Q: The target is the bacterial crossover junction endodeoxyribonuclease RuvC: MRVLGIDPGTGRVGWSIVSKEKGVESLVECGCFETPKNSPLPSRLKLIYDFLTKLIKEHEPDEFAAENLFFSTNAKTAFDVGAARGVILLAAENAGLPIFQYTPLQVKSSLTGYGAADKKQVQFMITRILHLKVTPKPDDAADAVAIALTHLFTQKHPIKIRN

The starting minibinder is: QSKPLKDMSPEELERLREYKKFLNSDEQKGLSQDELTALVHFLVRRMSERLGDAEFSYEGIDFFKLSRKELIEVFNIYFNEVERRAKQ

Predicted structure:
């Protein structure tokens, strides 16, 4: 099984392709897609959509996993990230992918055993699980890998992934 | 009599053997307490799922209260049962 993991954002979108074959998880590819900082939001959103569509066609993942948003009290930051997340989910829906979402707490708990884990502890675990020599970079790519692994470790899939 | 292993491939078993070598060597001393705890918790969870019976449930273990020595002992208990069933 091959999972597309996404760490959403307007300027930076972490992405990963992680496979599980014969009970073994492997990293196929990961990275960070960046949009131009001086571009208007609608143009950046279109770039994100087009990138995700191309990525899905290239890798043919079976399922899609993204981080579920918890909005801060900063309404502007929450709005921009929400817009990017909406475009990312639309790309996955248009490709016919089953969509799964995980909170940061779920990701940390799944990989480290506790929800208060820091970023380095999560990165340590993805490196050990995937038998990597170095932590994926940038941090956005590593976060996307963590999301994909969290999905692969979940034994029960939500029946309604939009809730 | 114990159940066969659930859905464990030879490749997964060999990966667990690599972890056993690492954890029972001096190399694990390079891990922080939190790193060792997280790794052992993950490995014991995976072995518990493959063993599948109530005797090997990991839910009663508070991994974050265990010493380094105790963490390695818990891993070895689960791993030895995995190895035993793999030879059936």
């Amino acid at each position: 099984m091959r999972v597309l993991g996404i760490d959403p954002g307007t300027g930076r979108v972490g992405w990963s392709i992680v496979s599980k074959e014969k009970g073994v998880e492997s990293l196929v590819e990961c990275g960070c897609f960046e949009t131009p900082k001086n571009s208007p939001l609608p143009s950046r959103l279109k770039l994100i959509y087009d990138f995700l569509t191309k990525l899905i066609k290239e890798h043919e993942p079976d399922e899609f996993a993204a981080e579920n948003l918890f909005f801060s009290t900063n309404a502007k930051t929450a709005f921009d990230v929400g817009a990017a997340r909406g475009v990312i989910l639309l790309a996955a829906e248009n490709a016919g992918l089953p969509i799964f979402q995980y909170t940061p707490l779920q990701v940390k708990s799944s990989l480290t055993g506790y929800g208060a884990a820091d970023k380095k502890q999560v990165q340590f675990m993805i490196t050990r699980i995937l038998h990597l020599k170095v932590t994926p970079k940038p941090d956005d790519a590593a976060d996307a890998v963590a999301i994909a692994l969290t999905h692969l470790f979940t034994q029960k899939h939500p029946i309604k992934i939009r809730n | 009599q114990s159940k066969p292993l659930k859905d464990m491939s030879p490749e997964e078993l060999e990966r667990l053997r690599e972890y056993k070598k690492f954890l029972n060597s001096d190399e694990q001393k390079g891990l922080s307490q939190d790193e060792l705890t997280a790794l052992v918790h993950f490995l014991v969870r995976r072995m518990s799922e493959r063993l599948g019976d109530a005797e090997f449930s990991y839910e009663g273990i508070d991994f974050f209260k265990l010493s380094r020595k105790e963490l390695i002992e818990v891993f070895n208990i689960y791993f030895n049962e995995v190895e035993r069933r793999a030879k059936q």

All structures and outcomes here are computed predictions, not measurements.

Tell me whether E35Y/F64D in the binder affects how it binds the target.

A: It seems to: predicted binding weakens. Binder E35, in helix 3, rests against target F124, and the loop residue F64 lies on target G113 and Y114. The variant has no reliable placement. Trading a ring for a charge at 64 may be costly, but either mutation could be responsible.

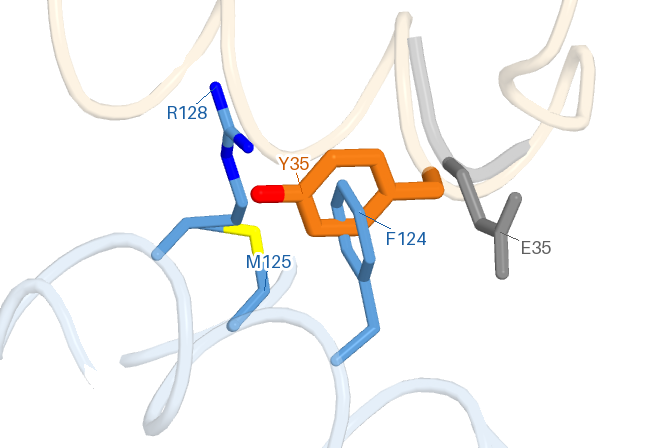
E35Y, overlaid on the earlier pose near target F124, M125 and R128, with the old side chain gray, the new one orange and target residues blue. In every panel, a dashed line is a polar contact in that particular model; the discussion ignores those that don't recur across predictions.

Q: What would you expect from R15V?

A: Expect roughly unchanged binding. In helix 1, R15 touches target V24 and H131 and hydrogen-bonds to H131 and the backbones of E25 and I129. Valine keeps only the packing against H131, so those bonds appear dispensable.

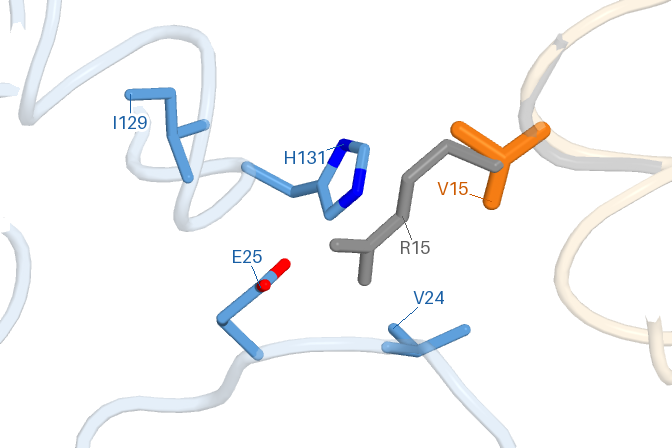
R15V beside target V24, E25, I129 and H131.

Q: How does L31F fare against the best design so far?

A: It fares worse in the prediction. L31 sits in a loop against target F124, and with phenylalanine the binding position becomes uncertain. The larger, stiffer ring may not fit where leucine does.

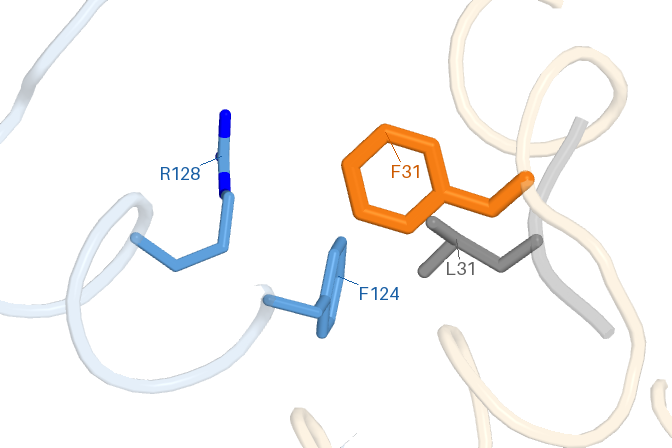
L31F beside target F124 and R128.

Q: Does R46L cost us anything in binding?

A: Yes, predicted binding drops, and no dependable complex emerges. R46, in helix 3, forms a salt bridge with target E25 and a hydrogen bond to the G23 backbone. Leucine can make neither, which probably outweighs removing a positive charge near target K20.

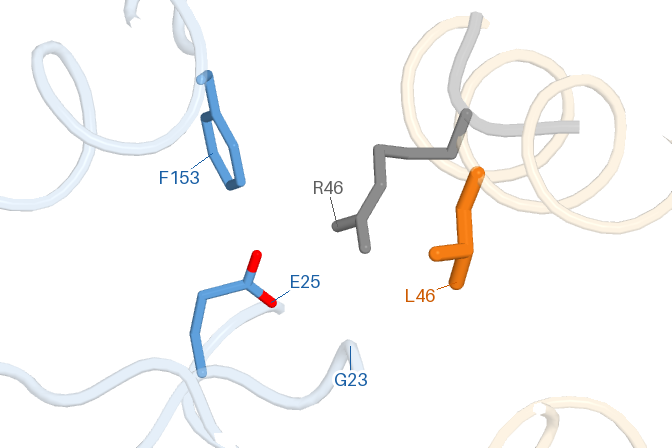
R46L beside target G23, E25 and F153.

Q: Would E35Y/R50K beat the best design so far?

A: Probably not; it is predicted to fall short, with an uncertain pose. Lysine keeps the positive charge that R50 holds near target K20, while tyrosine replaces the glutamate against target F124. E35Y now appears in two weaker variants, making it a suspect, though neither isolates it.

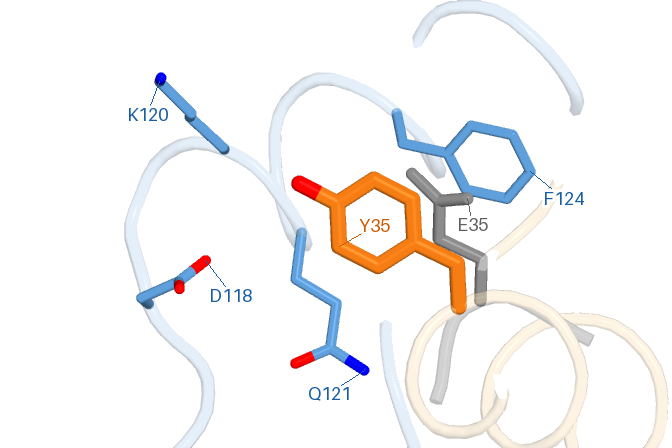
E35Y beside target D118, K120, Q121 and F124.

Q: In the model, does E12W/F42L tighten or loosen the complex?

A: Neither; modelled binding is about the same. In helix 1, E12 touches target G23, whereas tryptophan touches V24. In helix 3, leucine covers the same hydrophobic target patch as F42: M125, I129 and F153. Binder D7 also gains a salt bridge with target K20. The starting design remains our reference.

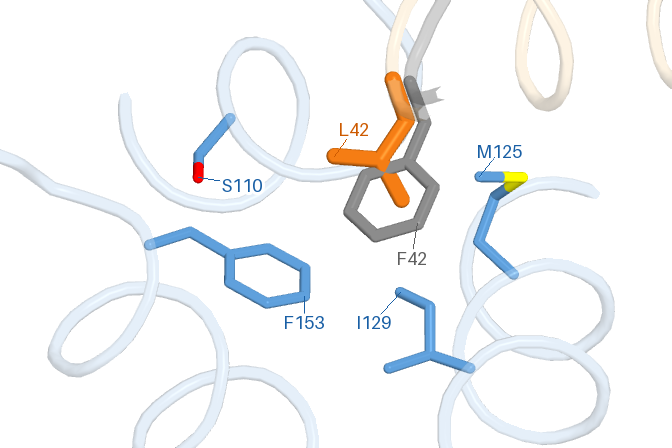
F42L beside target S110, M125, I129 and F153.

Q: Tell me whether F42H affects binding.

A: It seems to: predicted binding improves. Histidine meets the same target M125, I129 and F153, so the contacts don't explain the gain. Its smaller, more polar ring may simply fit better. F42H is carried forward.

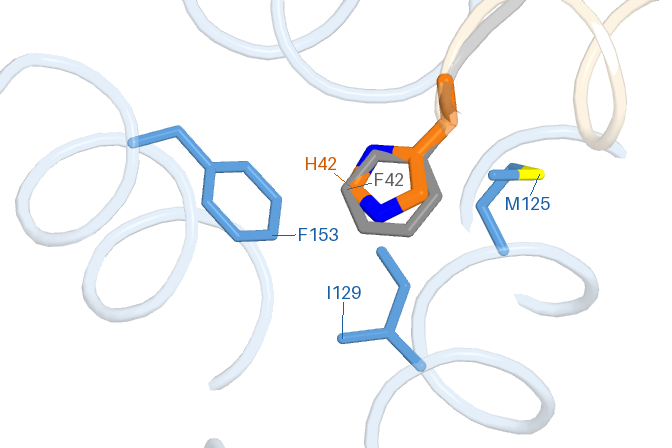
F42H beside target M125, I129 and F153.

Q: What would you expect from R15K/R45K?

A: Expect about the same binding. K15 still lies against target V24 and H131, but lacks arginine's hydrogen bonds to I129 and H131. R45, in helix 3, only grazes target S110 and F153 in this design, and lysine makes no lasting contact. Binder Y19 picks up packing on target H131. Neither mutation is kept.

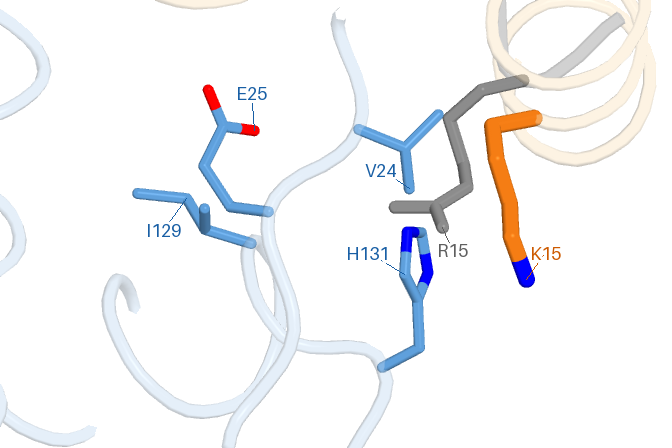
R15K beside target V24, E25, I129 and H131.

Q: How does L31M/R46Y compare with the best design so far?

A: It fares far worse in the prediction, with no trustworthy pose. Methionine replaces the leucine on target F124, and tyrosine cannot reproduce the R46 salt bridge with target E25. That echoes R46L, though L31M may share the blame.

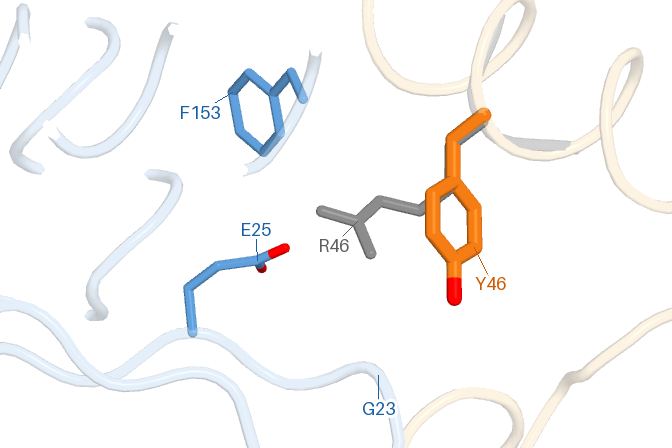
R46Y, overlaid on the earlier pose near target G23, E25 and F153.

Q: Does R45L cost us anything?

A: No; predicted binding holds. Leucine gives up arginine's faint contact with target S110 and F153, which apparently contributes little. With no gain, R45 stays.

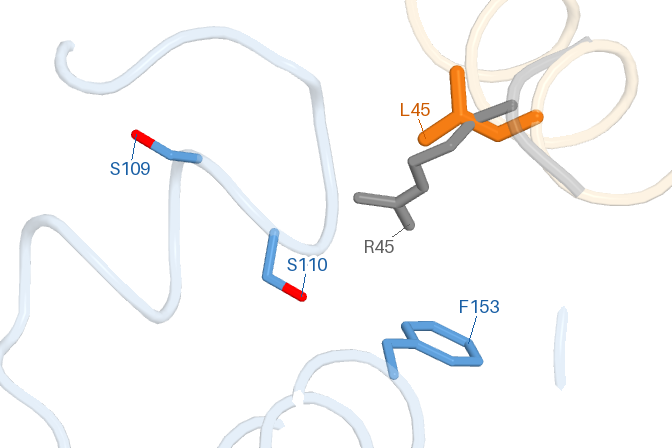
R45L beside target S109, S110 and F153.

Q: Would F64S beat the best design so far?

A: Probably not; predicted binding is weaker. F64 covers target G113 and Y114, while the small, polar serine makes no stable contact. This single mutation suggests the ring's packing matters, consistent with the earlier variant containing F64D.

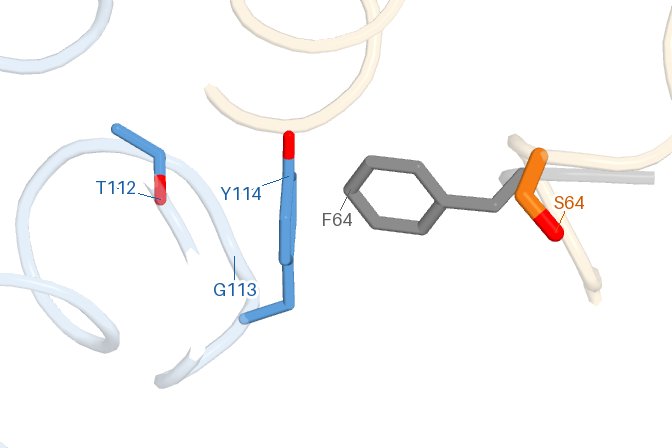
F64S beside target T112, G113 and Y114.

Q: In the model, does H42T tighten or loosen the complex?

A: It loosens the modelled complex greatly, leaving no convincing arrangement. Phenylalanine, leucine and histidine all reach target M125, I129 and F153. Threonine is probably too short to span them, and its branching near the backbone suits a helix less well.

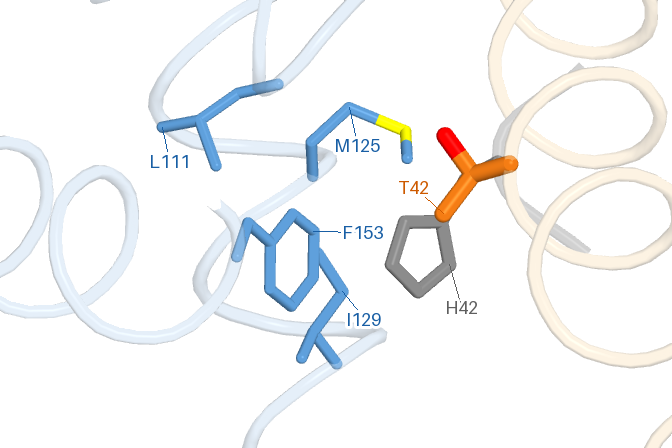
H42T beside target L111, M125, I129 and F153.

Q: Tell me whether E12D affects binding.

A: It seems to: predicted binding weakens sharply, and the placement is unreliable. E12 only rests on target G23, and tryptophan was tolerated alongside F42L, so the contacts hardly explain this. Aspartate's poor helix-forming tendency might unsettle helix 1.

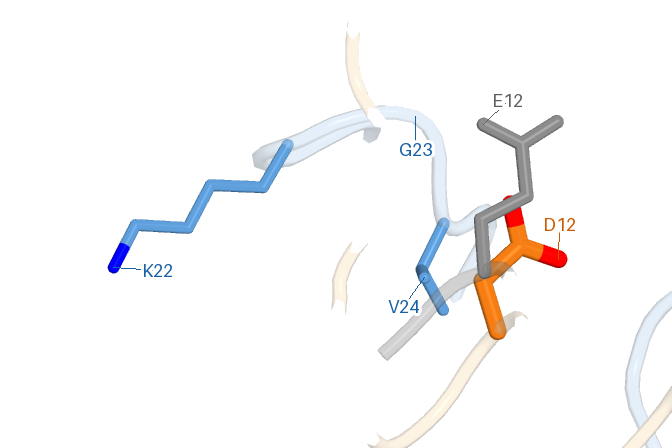
E12D beside target K22, G23 and V24.

Q: What would you expect from R45E?

A: Expect weaker binding, likely, with no well-defined pose. Since lysine and leucine were tolerated, losing the light touch on target S110 and F153 is an unlikely cause. The negative charge may be unwelcome near the target's backbone oxygens.

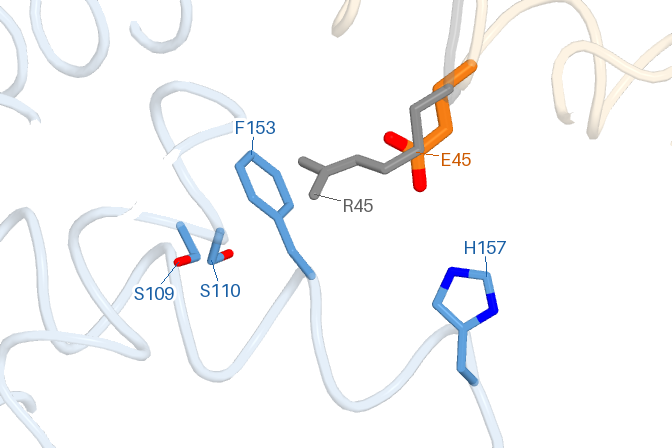
R45E beside target S109, S110, F153 and H157.

Q: How does A38M fare against the best design so far?

A: It fares far better in the prediction. A38, in helix 3, touches target T112 and M125. Methionine keeps both and also reaches Q121 and F124, so its long, flexible side chain probably fills space that alanine leaves empty. A38M joins F42H.

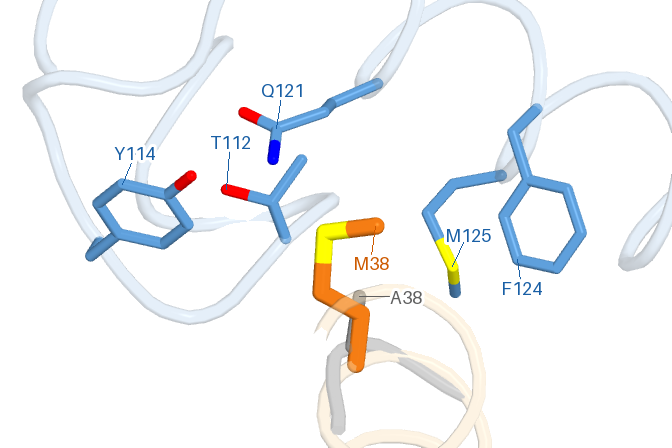
A38M beside target T112, Y114, Q121, F124 and M125.

Q: Does L31S/M38F cost us anything?

A: Yes, predicted binding declines. S31 merely brushes target F124 and R128, where leucine sat against F124. F38 keeps target T112, Q121 and M125 but trades F124 for Y114. Binder E18 gains a hydrogen bond to target H131 and F22 meets target R128, while R45 loses the backbone hydrogen bonds it makes to target S110 and F153 in the M38 design. Reduced coverage of F124 is a plausible cause, but the two mutations can't be separated.

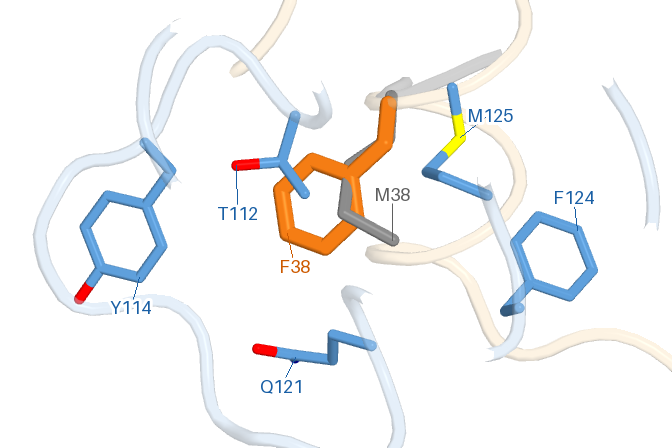
M38F beside target T112, Y114, Q121, F124 and M125.

Q: Would Y19F/Q28A beat the best design so far?

A: Most likely, yes; predicted binding is stronger. In helix 1, Y19 touches target H131 and hydrogen-bonds to it and to the R128 backbone. Phenylalanine drops those bonds and lies against both residues. Position 28, in helix 2, makes no consistent target contact before or after. Binder F22 gains packing on target R128 and E27 forms a salt bridge with it, while R45 loses its bond to target F153. Closer engagement of R128 may explain the gain, though neither mutation is isolated. Both are kept.

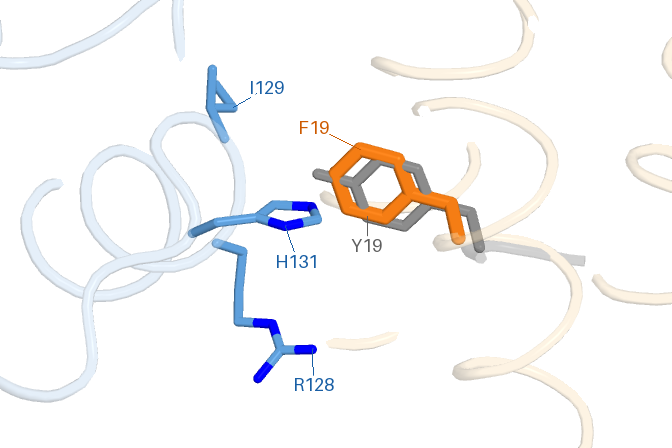
Y19F beside target R128, I129 and H131.

Q: Which design is best overall?

A: The one carrying Y19F/Q28A/A38M/F42H, which has a confident modelled interface and is predicted to bind far better than the start. Its sequence is: QSKPLKDMSPEELERLREFKKFLNSDEAKGLSQDELTMLVHHLVRRMSERLGDAEFSYEGIDFFKLSRKELIEVFNIYFNEVERRAKQ

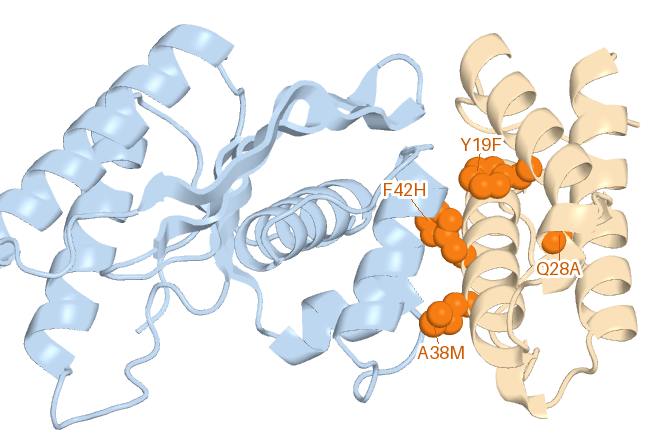
The whole final complex, with the target pale blue, the binder pale orange and side chains that differ from the start as orange spheres.

Q: What does this target want from a binder?

A: The predictions favor well-fitted packing from helix 3. Binder position 38 does best with a long, flexible methionine among target T112, Y114, Q121, F124 and M125. Position 42 needs enough reach to cover target M125, I129 and F153, with histidine the best tried. Around that core, they favor L31 and E35 on target F124, an aromatic ring at 64 on target Y114, and R46 paired with target E25. F19, together with A28, suits the surface at target R128 and H131.

Binder positions 15 and 45 are more forgiving, and their hydrogen bonds seem optional. The predictions argue against aspartate at 12, glutamate at 45, threonine at 42, phenylalanine at 31, serine at 64 and uncharged replacements for R46, and more tentatively against tyrosine at 35.